# An antibody Fv against the exodeoxyribonuclease 7 small subunit

The binder covers a mostly helical surface on the exodeoxyribonuclease 7 small subunit from an unclassified Planctomycetota. The patch runs from small and aliphatic side chains, through a pair of glutamates, to a basic stretch, with the target's N-terminal segment alongside. All structures and binding effects described here are predicted by computation, and none is measured at the bench.

Target sequence: MADNNISSLSFEQAIKKLTDIVGKIENGQISLEQSLAQYEQGMELIKHCRAILQKAEKKIEEISKEKEK

Starting design: VH: QVQLQESGPGLVKPSETLSLTCTVSGGSIGLYKWSWIRQPPGKGLEWIGYILNGELINYNPSLKSRVTISVDTAKNQFSLNLNSVTAADTAVYYCARRGSSLPPLGGDDQIMDVWGQGTPVTVSS VL: DIVMTQSPLSLPVTPGEPASMSCRSSQSLLDFLGNYDLDWYLQKPGQSPQLLIYLASNRASGVSDRFSGSGSGTNFTLKISRVEAEDVGVYYCMQRFEVSDTFGPGTKVDIK

In silico complex, binder last:
């Protein structure tokens, strides 16, 4: 259940889900409709990962500014 | 042309569960992010959450312990359950469709382009 | 979590004159594609919200060219070039940079 709630996923959990989605699409064993559904989920996971990375970048900048004093 | 209509009881007792259904007509429930938004009287809009493809969910952190959004593809409906309601949950509840990333035409389609008319819900003893 | 603020919260306007309102986010809304993930909605009295502007500056289909959006980073502006009586309502900005959406508190536009 936590795995289905996207905002609860860690970066690593989201990457794992993205890897699984890519595997399903590359295998060609799913229909076009199913591939589009997987693509939509993948785009949502990428959006989540971007937000995590941007938050991490801000934290690194804060640490760097504190050390410059 | 896609239309959304909220339905459910307008009055709910405190501590009980608020249950609403959004019926989708003129289109399939398919690939969209199916969303719930609410508006307490005289206040602003509050996003509740969405469900994508009947699987991937995301809920407002302040509500997530009480919220469940689900899809019934056979009935072309999606639903909101909000547990343990209080007077603070009194609001107009809207369902909305967030557009797909892959439209045939039309640029960025992650907008909330179709809204229901809203259904008022009062939490009162 | 991204905090959205709007100013003014109440904006009295005169028909025929321009109007302007602001939206501010607690962090940049710039996405990987170079878009600002900020939308504007209008809720007219007694109606559901309707989209006006998406990705900071693009008018939604059917929206008058009297409306324009601008801004970057954390600061965004909605302008009405000539206010009409039908423009009355509450204007909300909303961020969709995160997977969880956040609305601003709204700017209530009323005729003086």
């Amino acid at each position: 259940m936590a795995d289905n709630n996207i905002s609860s996923l860690s970066f690593e959990q989201a990457i794992k889900k993205l890897t699984d989605i890519v595997g399903k699409i590359e295998n060609g064993q799913i229909s076009l409709e199913q591939s589009l559904a997987q693509y939509e989920q993948g785009m949502e996971l990428i959006k989540h990962c971007r937000a995590i990375l941007q938050k991490a970048e801000k934290k690194i900048e804060e640490i760097s500014k504190e050390k410059e004093k | 042309q896609v239309q959304l209509q909220e339905s459910g009881p307008g009055l709910v007792k405190p501590s009980e569960t608020l249950s609403l259904t959004c019926t989708v007509s003129g289109g399939s429930i398919g690939l969209y992010k199916w969303s719930w938004i609410r508006q307490p009287p005289g206040k602003g809009l509050e996003w509740i959450g969405y469900i994508l493809n009947g699987e991937l969910i995301n809920y407002n952190p302040s509500l997530k312990s009480r919220v469940t959004i689900s899809v019934d593809t056979a009935k072309n409906q999606f639903s909101l359950n909000l547990n343990s309601v209080t007077a603070a949950d009194t609001a107009v509840y809207y369902c909305a469709r967030r557009g797909s990333s892959l439209p045939p035409l039309g640029g960025d389609d992650q907008i909330m382009d179709v809204w229901g008319q809203g259904t008022p819900v009062t939490v009162s003893s | 979590d991204i905090v959205m603020t709007q100013s003014p919260l109440s904006l009295p306007v005169t028909p025929g004159e321009p109007a302007s309102m602001s939206c501010r986010s607690s962090q940049s809304l710039l996405d990987f594609l170079g878009n600002y993930d900020l939308d504007w909605y209008l809720q007219k009295p007694g109606q559901s919200p309707q989209l006006l502007i998406y990705l900071a500056s693009n008018r939604a289909s059917g929206v008058s060219d009297r409306f324009s959006g601008s801004g970057s980073g954390t600061n965004f502006t909605l302008k009405i070039s000539r206010v009409e009586a039908e423009d009355v309502g509450v204007y909300y900005c909303m961020q969709r940079f995160e997977v969880s959406d956040t609305f601003g508190p709204g700017t209530k536009v009323d005729i003086k």

Numbering is sequential along each chain. At the start, VH covers target L36 and A37, the acidic E40 and E44, and the segment around I6. VL lies mainly over target K47, R50 and their neighbours. This Fv is the first working design.

## 1. VH 58 and 102

With N to K at VH position 58 and L to I at VH position 102, the variant is predicted to bind far worse. VH N58 normally rests on target I6 and hydrogen bonds to S7, while VH L102 meets target L36 and Y39. The variant cannot be placed reliably, so the longer, charged lysine and the beta-branched isoleucine are both suspects.

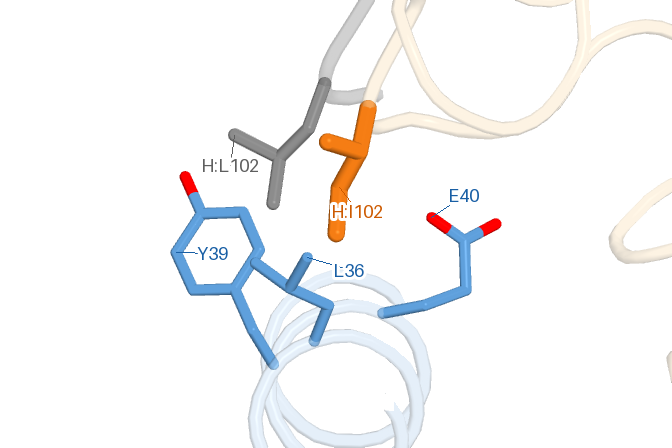
L to I at VH position 102, with the old side chain gray, the new one orange, and target L36, Y39 and E40 blue. Only one of the repeated predictions is pictured each time, with dashes for its possible hydrogen bonds; only those that persist from model to model count as bonds in the text.

## 2. VH 33 and VL 97

Combining K to D at VH position 33 with F to D at VL position 97 is expected to hurt badly. VH K33 forms a salt bridge with target E44, and VL F97 lies against target R50, A51 and Q54. No dependable structure emerges, but an aspartate facing E44 would plausibly turn attraction into repulsion.

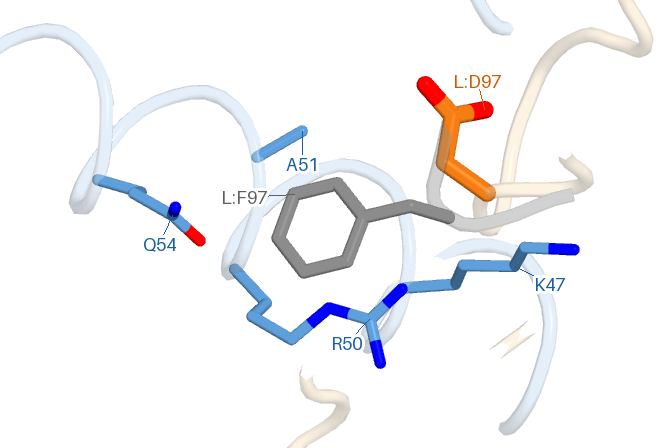
F to D at VL position 97, laid onto the earlier pose, with target K47, R50, A51 and Q54.

## 3. VH 33 and 58

The VH replacements are K to Y at position 33 and N to Y at position 58, and predicted affinity decreases sharply. Tyrosine cannot supply the salt bridge to target E44, and a ring at 58 may crowd target I6 and S7. With the binding geometry uncertain, neither explanation can be singled out.

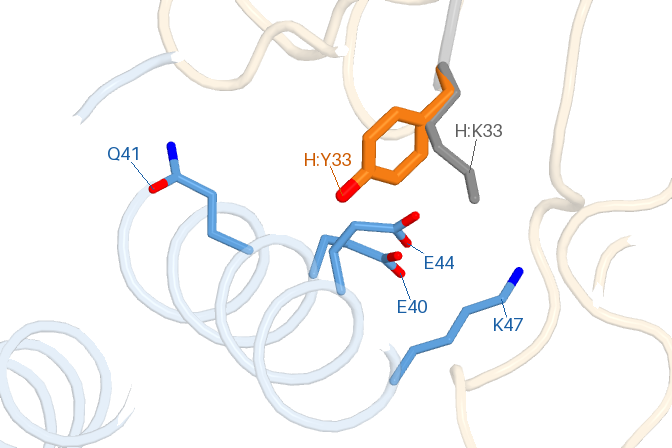
K to Y at VH position 33, laid onto the earlier pose, with target E40, Q41, E44 and K47.

## 4. VH 53, VL 97 and 98

This variant carries N to L at VH position 53, F to Y at VL position 97 and E to Y at VL position 98, and it ranks far worse. Leucine cannot reproduce the hydrogen bond from VH N53 to the backbone of target A37. Adjacent tyrosines might also be too bulky near target A51, though there is no trustworthy model to check.

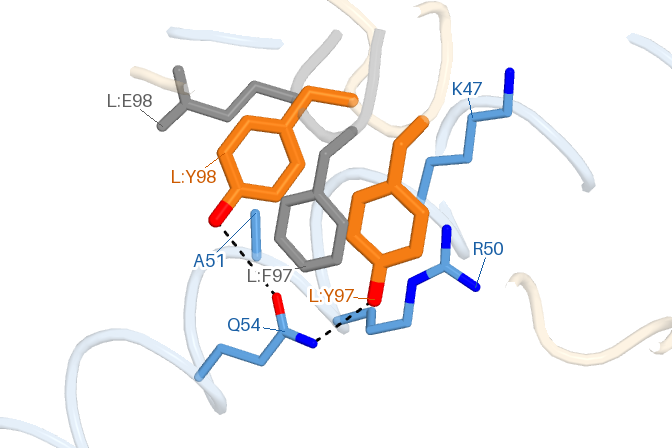
F to Y at VL position 97 and E to Y at 98, with target K47, R50, A51 and Q54.

## 5. VH 31 and 50

For L to F at VH position 31 with Y to N at VH position 50, the predicted effect is negative. The phenylalanine meets target E33 where leucine met L36 and A37. Asparagine loses the tyrosine's hydrogen bond and packing with target E44, and VH K33 stops packing there too. A looser hold on E44 may contribute.

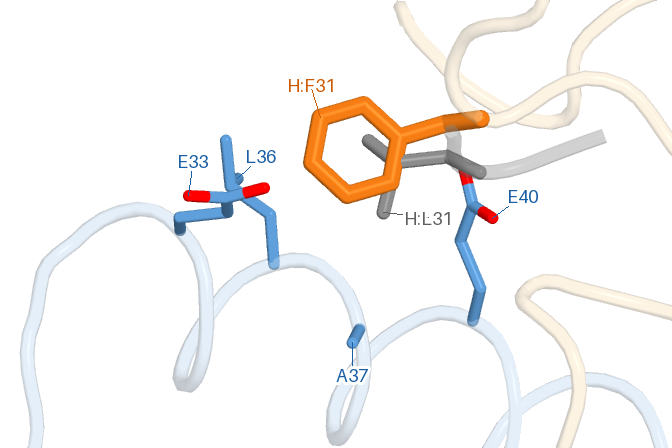
L to F at VH position 31, with target E33, L36, A37 and E40.

## 6. VH 31, 53 and 56

In VH, L to W at position 31, N to Q at position 53 and L to H at position 56 give a variant predicted to bind much worse. The first two enlarge residues that sit on target A37, and the third puts a polar ring where leucine fits against target I6, Q41 and E44. Crowding is plausible, but the new arrangement is unresolved.

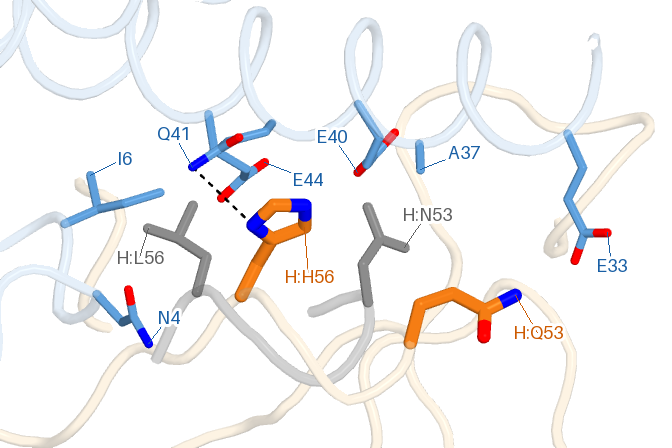
L to H at VH position 56 and N to Q at 53, with target N4, I6, E33, A37, E40, Q41 and E44.

## 7. VH 106 and VL 99

G to P at VH position 106 and V to P at VL position 99 leave predicted affinity about the same. VH 106 makes no lasting contact in either form. VL P99 keeps the valine's packing against target I6, K47 and H48 but gives up S7 and E44, so a compact ring seems tolerated. The starting Fv remains the working design.

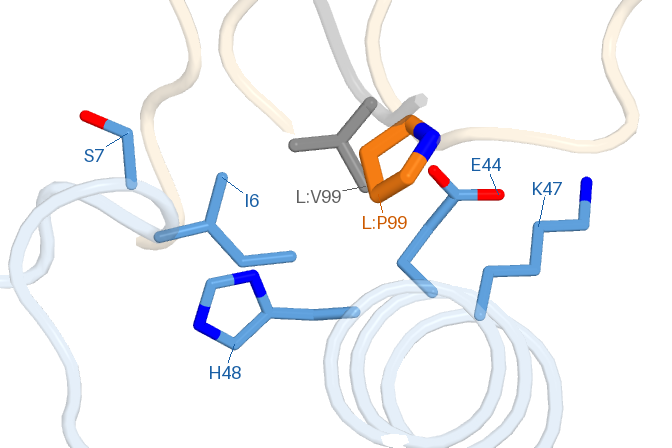
V to P at VL position 99, with target I6, S7, E44, K47 and H48.

## 8. VH 52 and 56, VL 96

Together, L to V at VH position 52, L to Q at VH position 56 and R to Y at VL position 96 have a strongly negative predicted effect. The two leucines cover target I6, E40, Q41 and E44, while VL R96 has a backbone hydrogen bond with target K47. Thinning that nonpolar cover could be costly, although the variant's placement is too uncertain to tell.

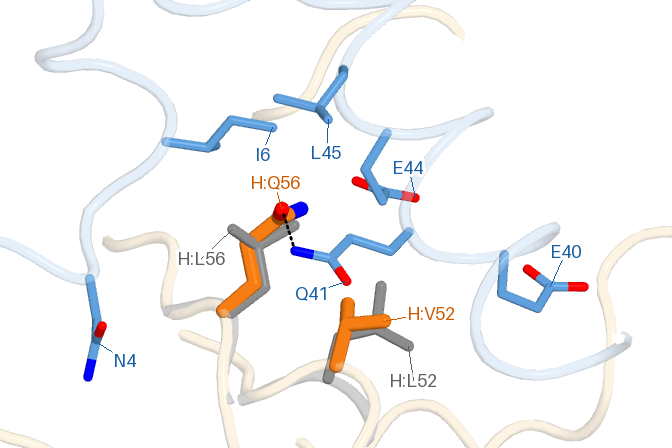
L to Q at VH position 56 and L to V at 52, with target N4, I6, E40, Q41, E44 and L45.

## 9. VH 50 and VL 32

With Y to S at VH position 50 and F to Y at VL position 32, the variant ranks about level and is not kept. Serine loses contact with target E44, but the binder shifts, and VL Y32 reaches target I46 as well as R50. VH L56 also gains target L45. New packing may therefore offset the loss of VH Y50.

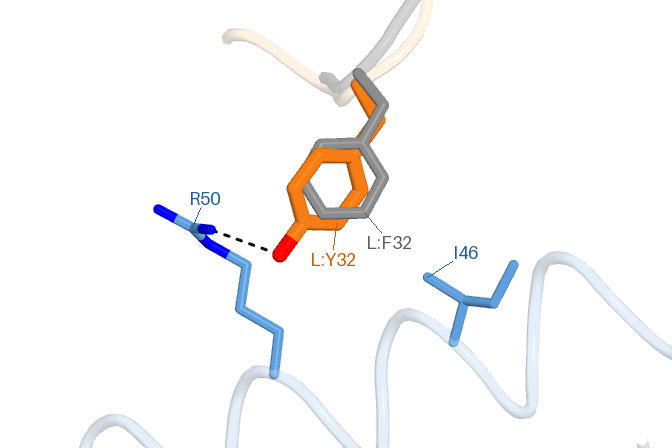
F to Y at VL position 32, with the old binder laid onto the new pose beside target I46 and R50.

## 10. VH 100 and 110

S to Y at VH position 100 and Q to E at VH position 110 are expected to help. The tyrosine lies against target E40, where serine made a hydrogen bond, and residue 110 loses its glancing contact with target E44. VL F32 also picks up target I46. The ring's broader surface is a likely contributor, though the replacements are not separated. Both enter the working design.

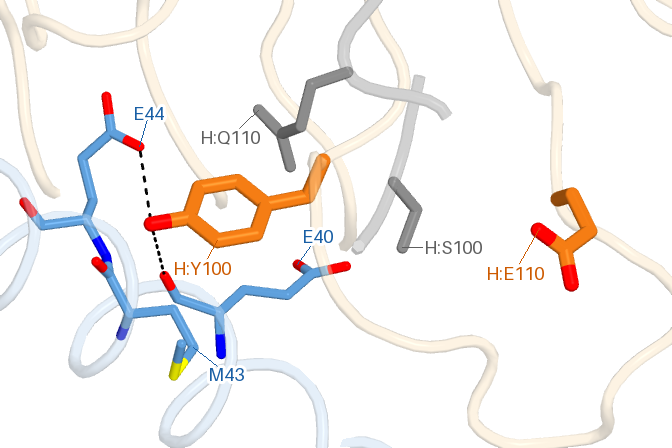
S to Y at VH position 100 and Q to E at 110, with target E40, M43 and E44.

## 11. VH 100 and VL 97

Predicted affinity hardly moves with Y to F at VH position 100 and F to A at VL position 97. The VH ring now sits on target L36 and A37 instead of E40. The alanine loses target R50 and only grazes K47, suggesting that VL 97 need not be aromatic here. Neither replacement is retained.

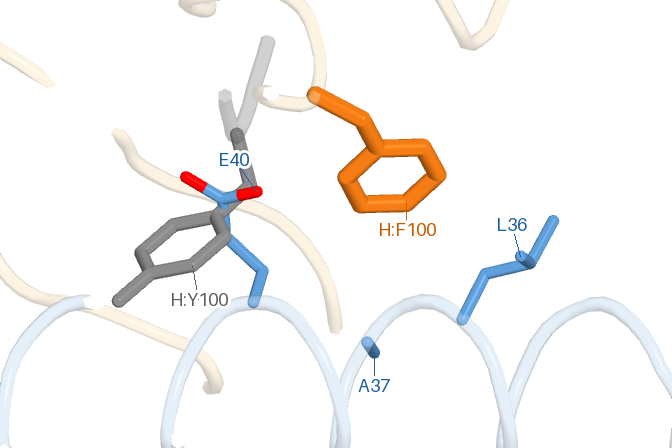
Y to F at VH position 100, with the old binder laid onto the new pose beside target L36, A37 and E40.

## 12. VH 106, VL 99 and 101

With G to A at VH position 106, V to P at VL position 99 and D to E at VL position 101, predicted affinity increases. Only the proline touches the target steadily, at I6, K47 and H48. Elsewhere, VH K33 gains a salt bridge to target E40 and VL Q27 a hydrogen bond to target Q54, while VL F97 loses its backbone bond with target R50. Since the proline brings no gain in variant 7, the benefit may depend on its companions or the changed background. All three are carried forward.

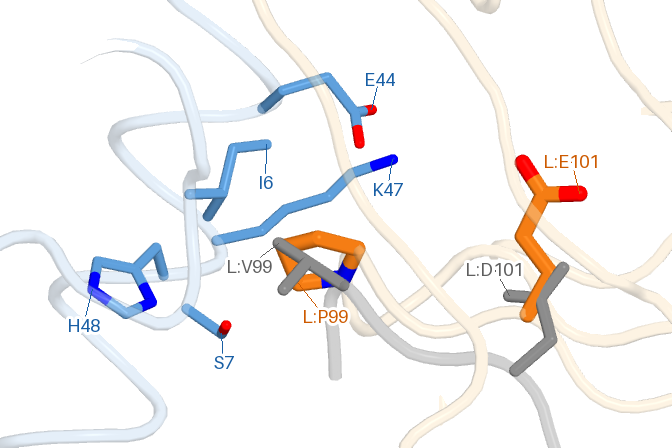
V to P at VL position 99 and D to E at 101, with target I6, S7, E44, K47 and H48.

## 13. VH 31 and 108

The variant with L to G at VH position 31 and D to E at VH position 108 is predicted to bind better. Leucine lies on target E33 and A37, whereas glycine merely brushes A37, and residue 108 has no stable contact either way. VH N53 also loses its bond to the target A37 backbone. The contacts do not explain the gain, but this becomes the working design.

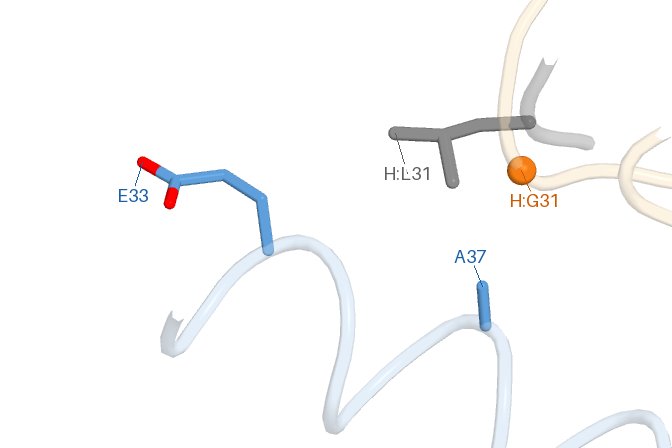
L to G at VH position 31, with target E33 and A37.

## 14. VH 102, 109 and 112

In VH, L to G at position 102, D to E at position 109 and M to K at position 112 have a roughly neutral predicted effect. By now VH L102 only skims target Y39 and E40, and the other two make no steady contact, so there is probably little to lose. VH E110 gains packing against target L36. The working design stands.

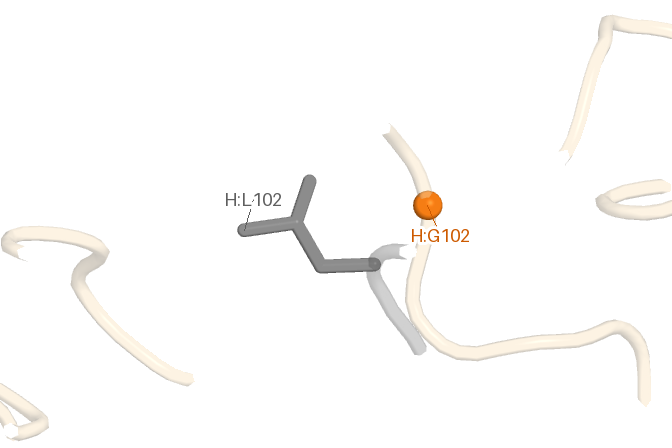
L to G at VH position 102, with no target residue near enough to draw.

## 15. VH 56, VL 32 and 96

L to V at VH position 56, F to H at VL position 32 and R to K at VL position 96 are expected to hurt substantially. Valine keeps target I6 and Q41 but no longer reaches L45. Histidine retains target M43 and I46 and adds a hydrogen bond to R50, and lysine preserves the backbone bond with target K47. The shorter reach at 56 may matter, but such modest changes hardly account for so large a drop.

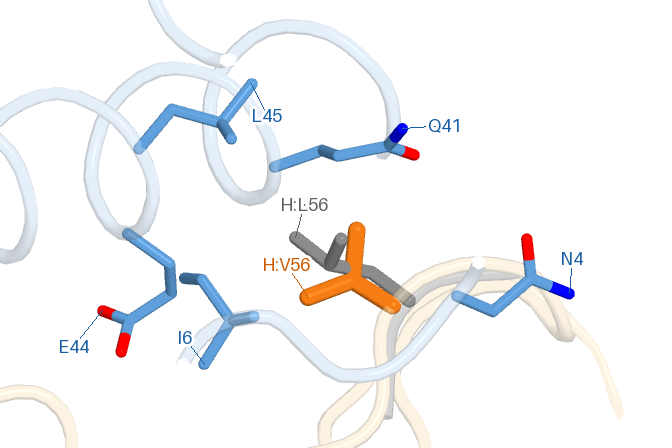
L to V at VH position 56, with target N4, I6, Q41, E44 and L45.

## 16. VH 55 and 100, VL 96

After E to A at VH position 55, Y to L at VH position 100 and R to T at VL position 96, predicted affinity decreases steeply. Alanine drops the hydrogen bond to target Q41. Leucine covers target L36 and E40 but misses A37, which the tyrosine reaches, and VH S101 loses a hydrogen bond to E40. Threonine keeps the backbone bond with target K47. The lost polar contacts and smaller cover may act together.

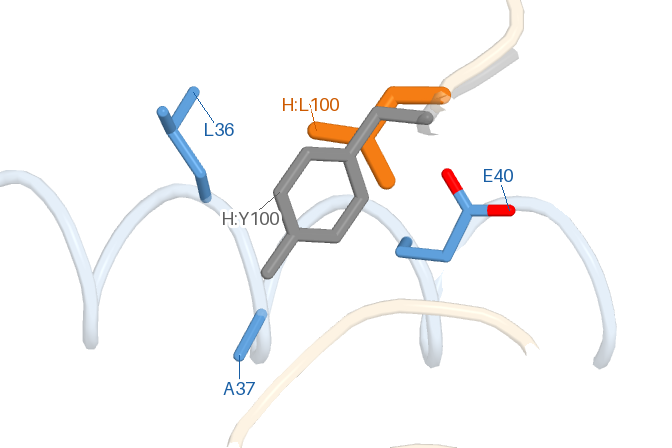
Y to L at VH position 100, with target L36, A37 and E40.

## 17. VH 102 and 112

L to G at VH position 102 with M to K at VH position 112 is predicted to bind about equally well. As in variant 14, the faint contacts with target Y39 and E40 disappear and VH E110 meets target L36. The similar result suggests that the replacement at VH 109 contributes little there. The working design is unchanged.

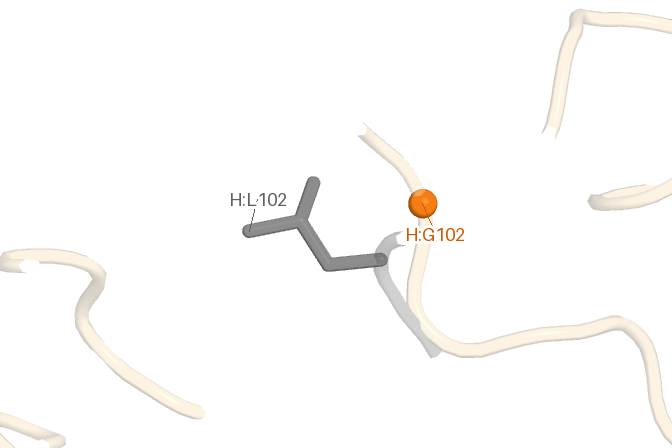
L to G at VH position 102, with no target residue within drawing range.

## The final design

The best design is variant 13, which ranks far better than the start. It carries VH G31, Y100, A106, E108 and E110, with VL P99 and E101, and its interface is modelled with confidence.

Final sequences: VH: QVQLQESGPGLVKPSETLSLTCTVSGGSIGGYKWSWIRQPPGKGLEWIGYILNGELINYNPSLKSRVTISVDTAKNQFSLNLNSVTAADTAVYYCARRGYSLPPLAGEDEIMDVWGQGTPVTVSS VL: DIVMTQSPLSLPVTPGEPASMSCRSSQSLLDFLGNYDLDWYLQKPGQSPQLLIYLASNRASGVSDRFSGSGSGTNFTLKISRVEAEDVGVYYCMQRFEPSETFGPGTKVDIK

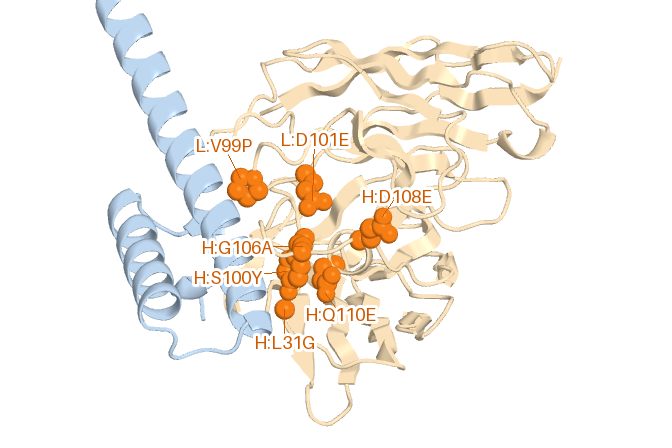
The final complex, with the target pale blue, the binder pale orange, and side chains that differ from the start as orange spheres.

## What this target wants from a binder

At the acidic centre, the predictions favor a positive charge and hydrogen bond donors. VH K33 bridges target E40 and E44, supported by VH S101 and Y50, although Y50 can be lost in at least one combination. They also favor an aromatic ring at VH 100, spread over target L36, A37 and E40.

The second VH loop carries much of the remaining interface. Leucines at 52 and 56 provide nonpolar cover, N53 and E55 hydrogen bond to target Q41, the I57 backbone pairs with target N4 and I6, and the small N58 rests on I6. In VL, a compact nonpolar residue at 99 suits target I6, K47 and H48, while F32 and L33 cover the hydrophobic patch around target M43. VH 31 and 102 appear able to do without a side chain.

The predictions argue against removing the charge at VH 33, enlarging VH 53 or 58, shortening VH 56 or making it polar, and replacing VL R96. Each warning comes from combined replacements, so it marks a risk without assigning the loss to any one residue.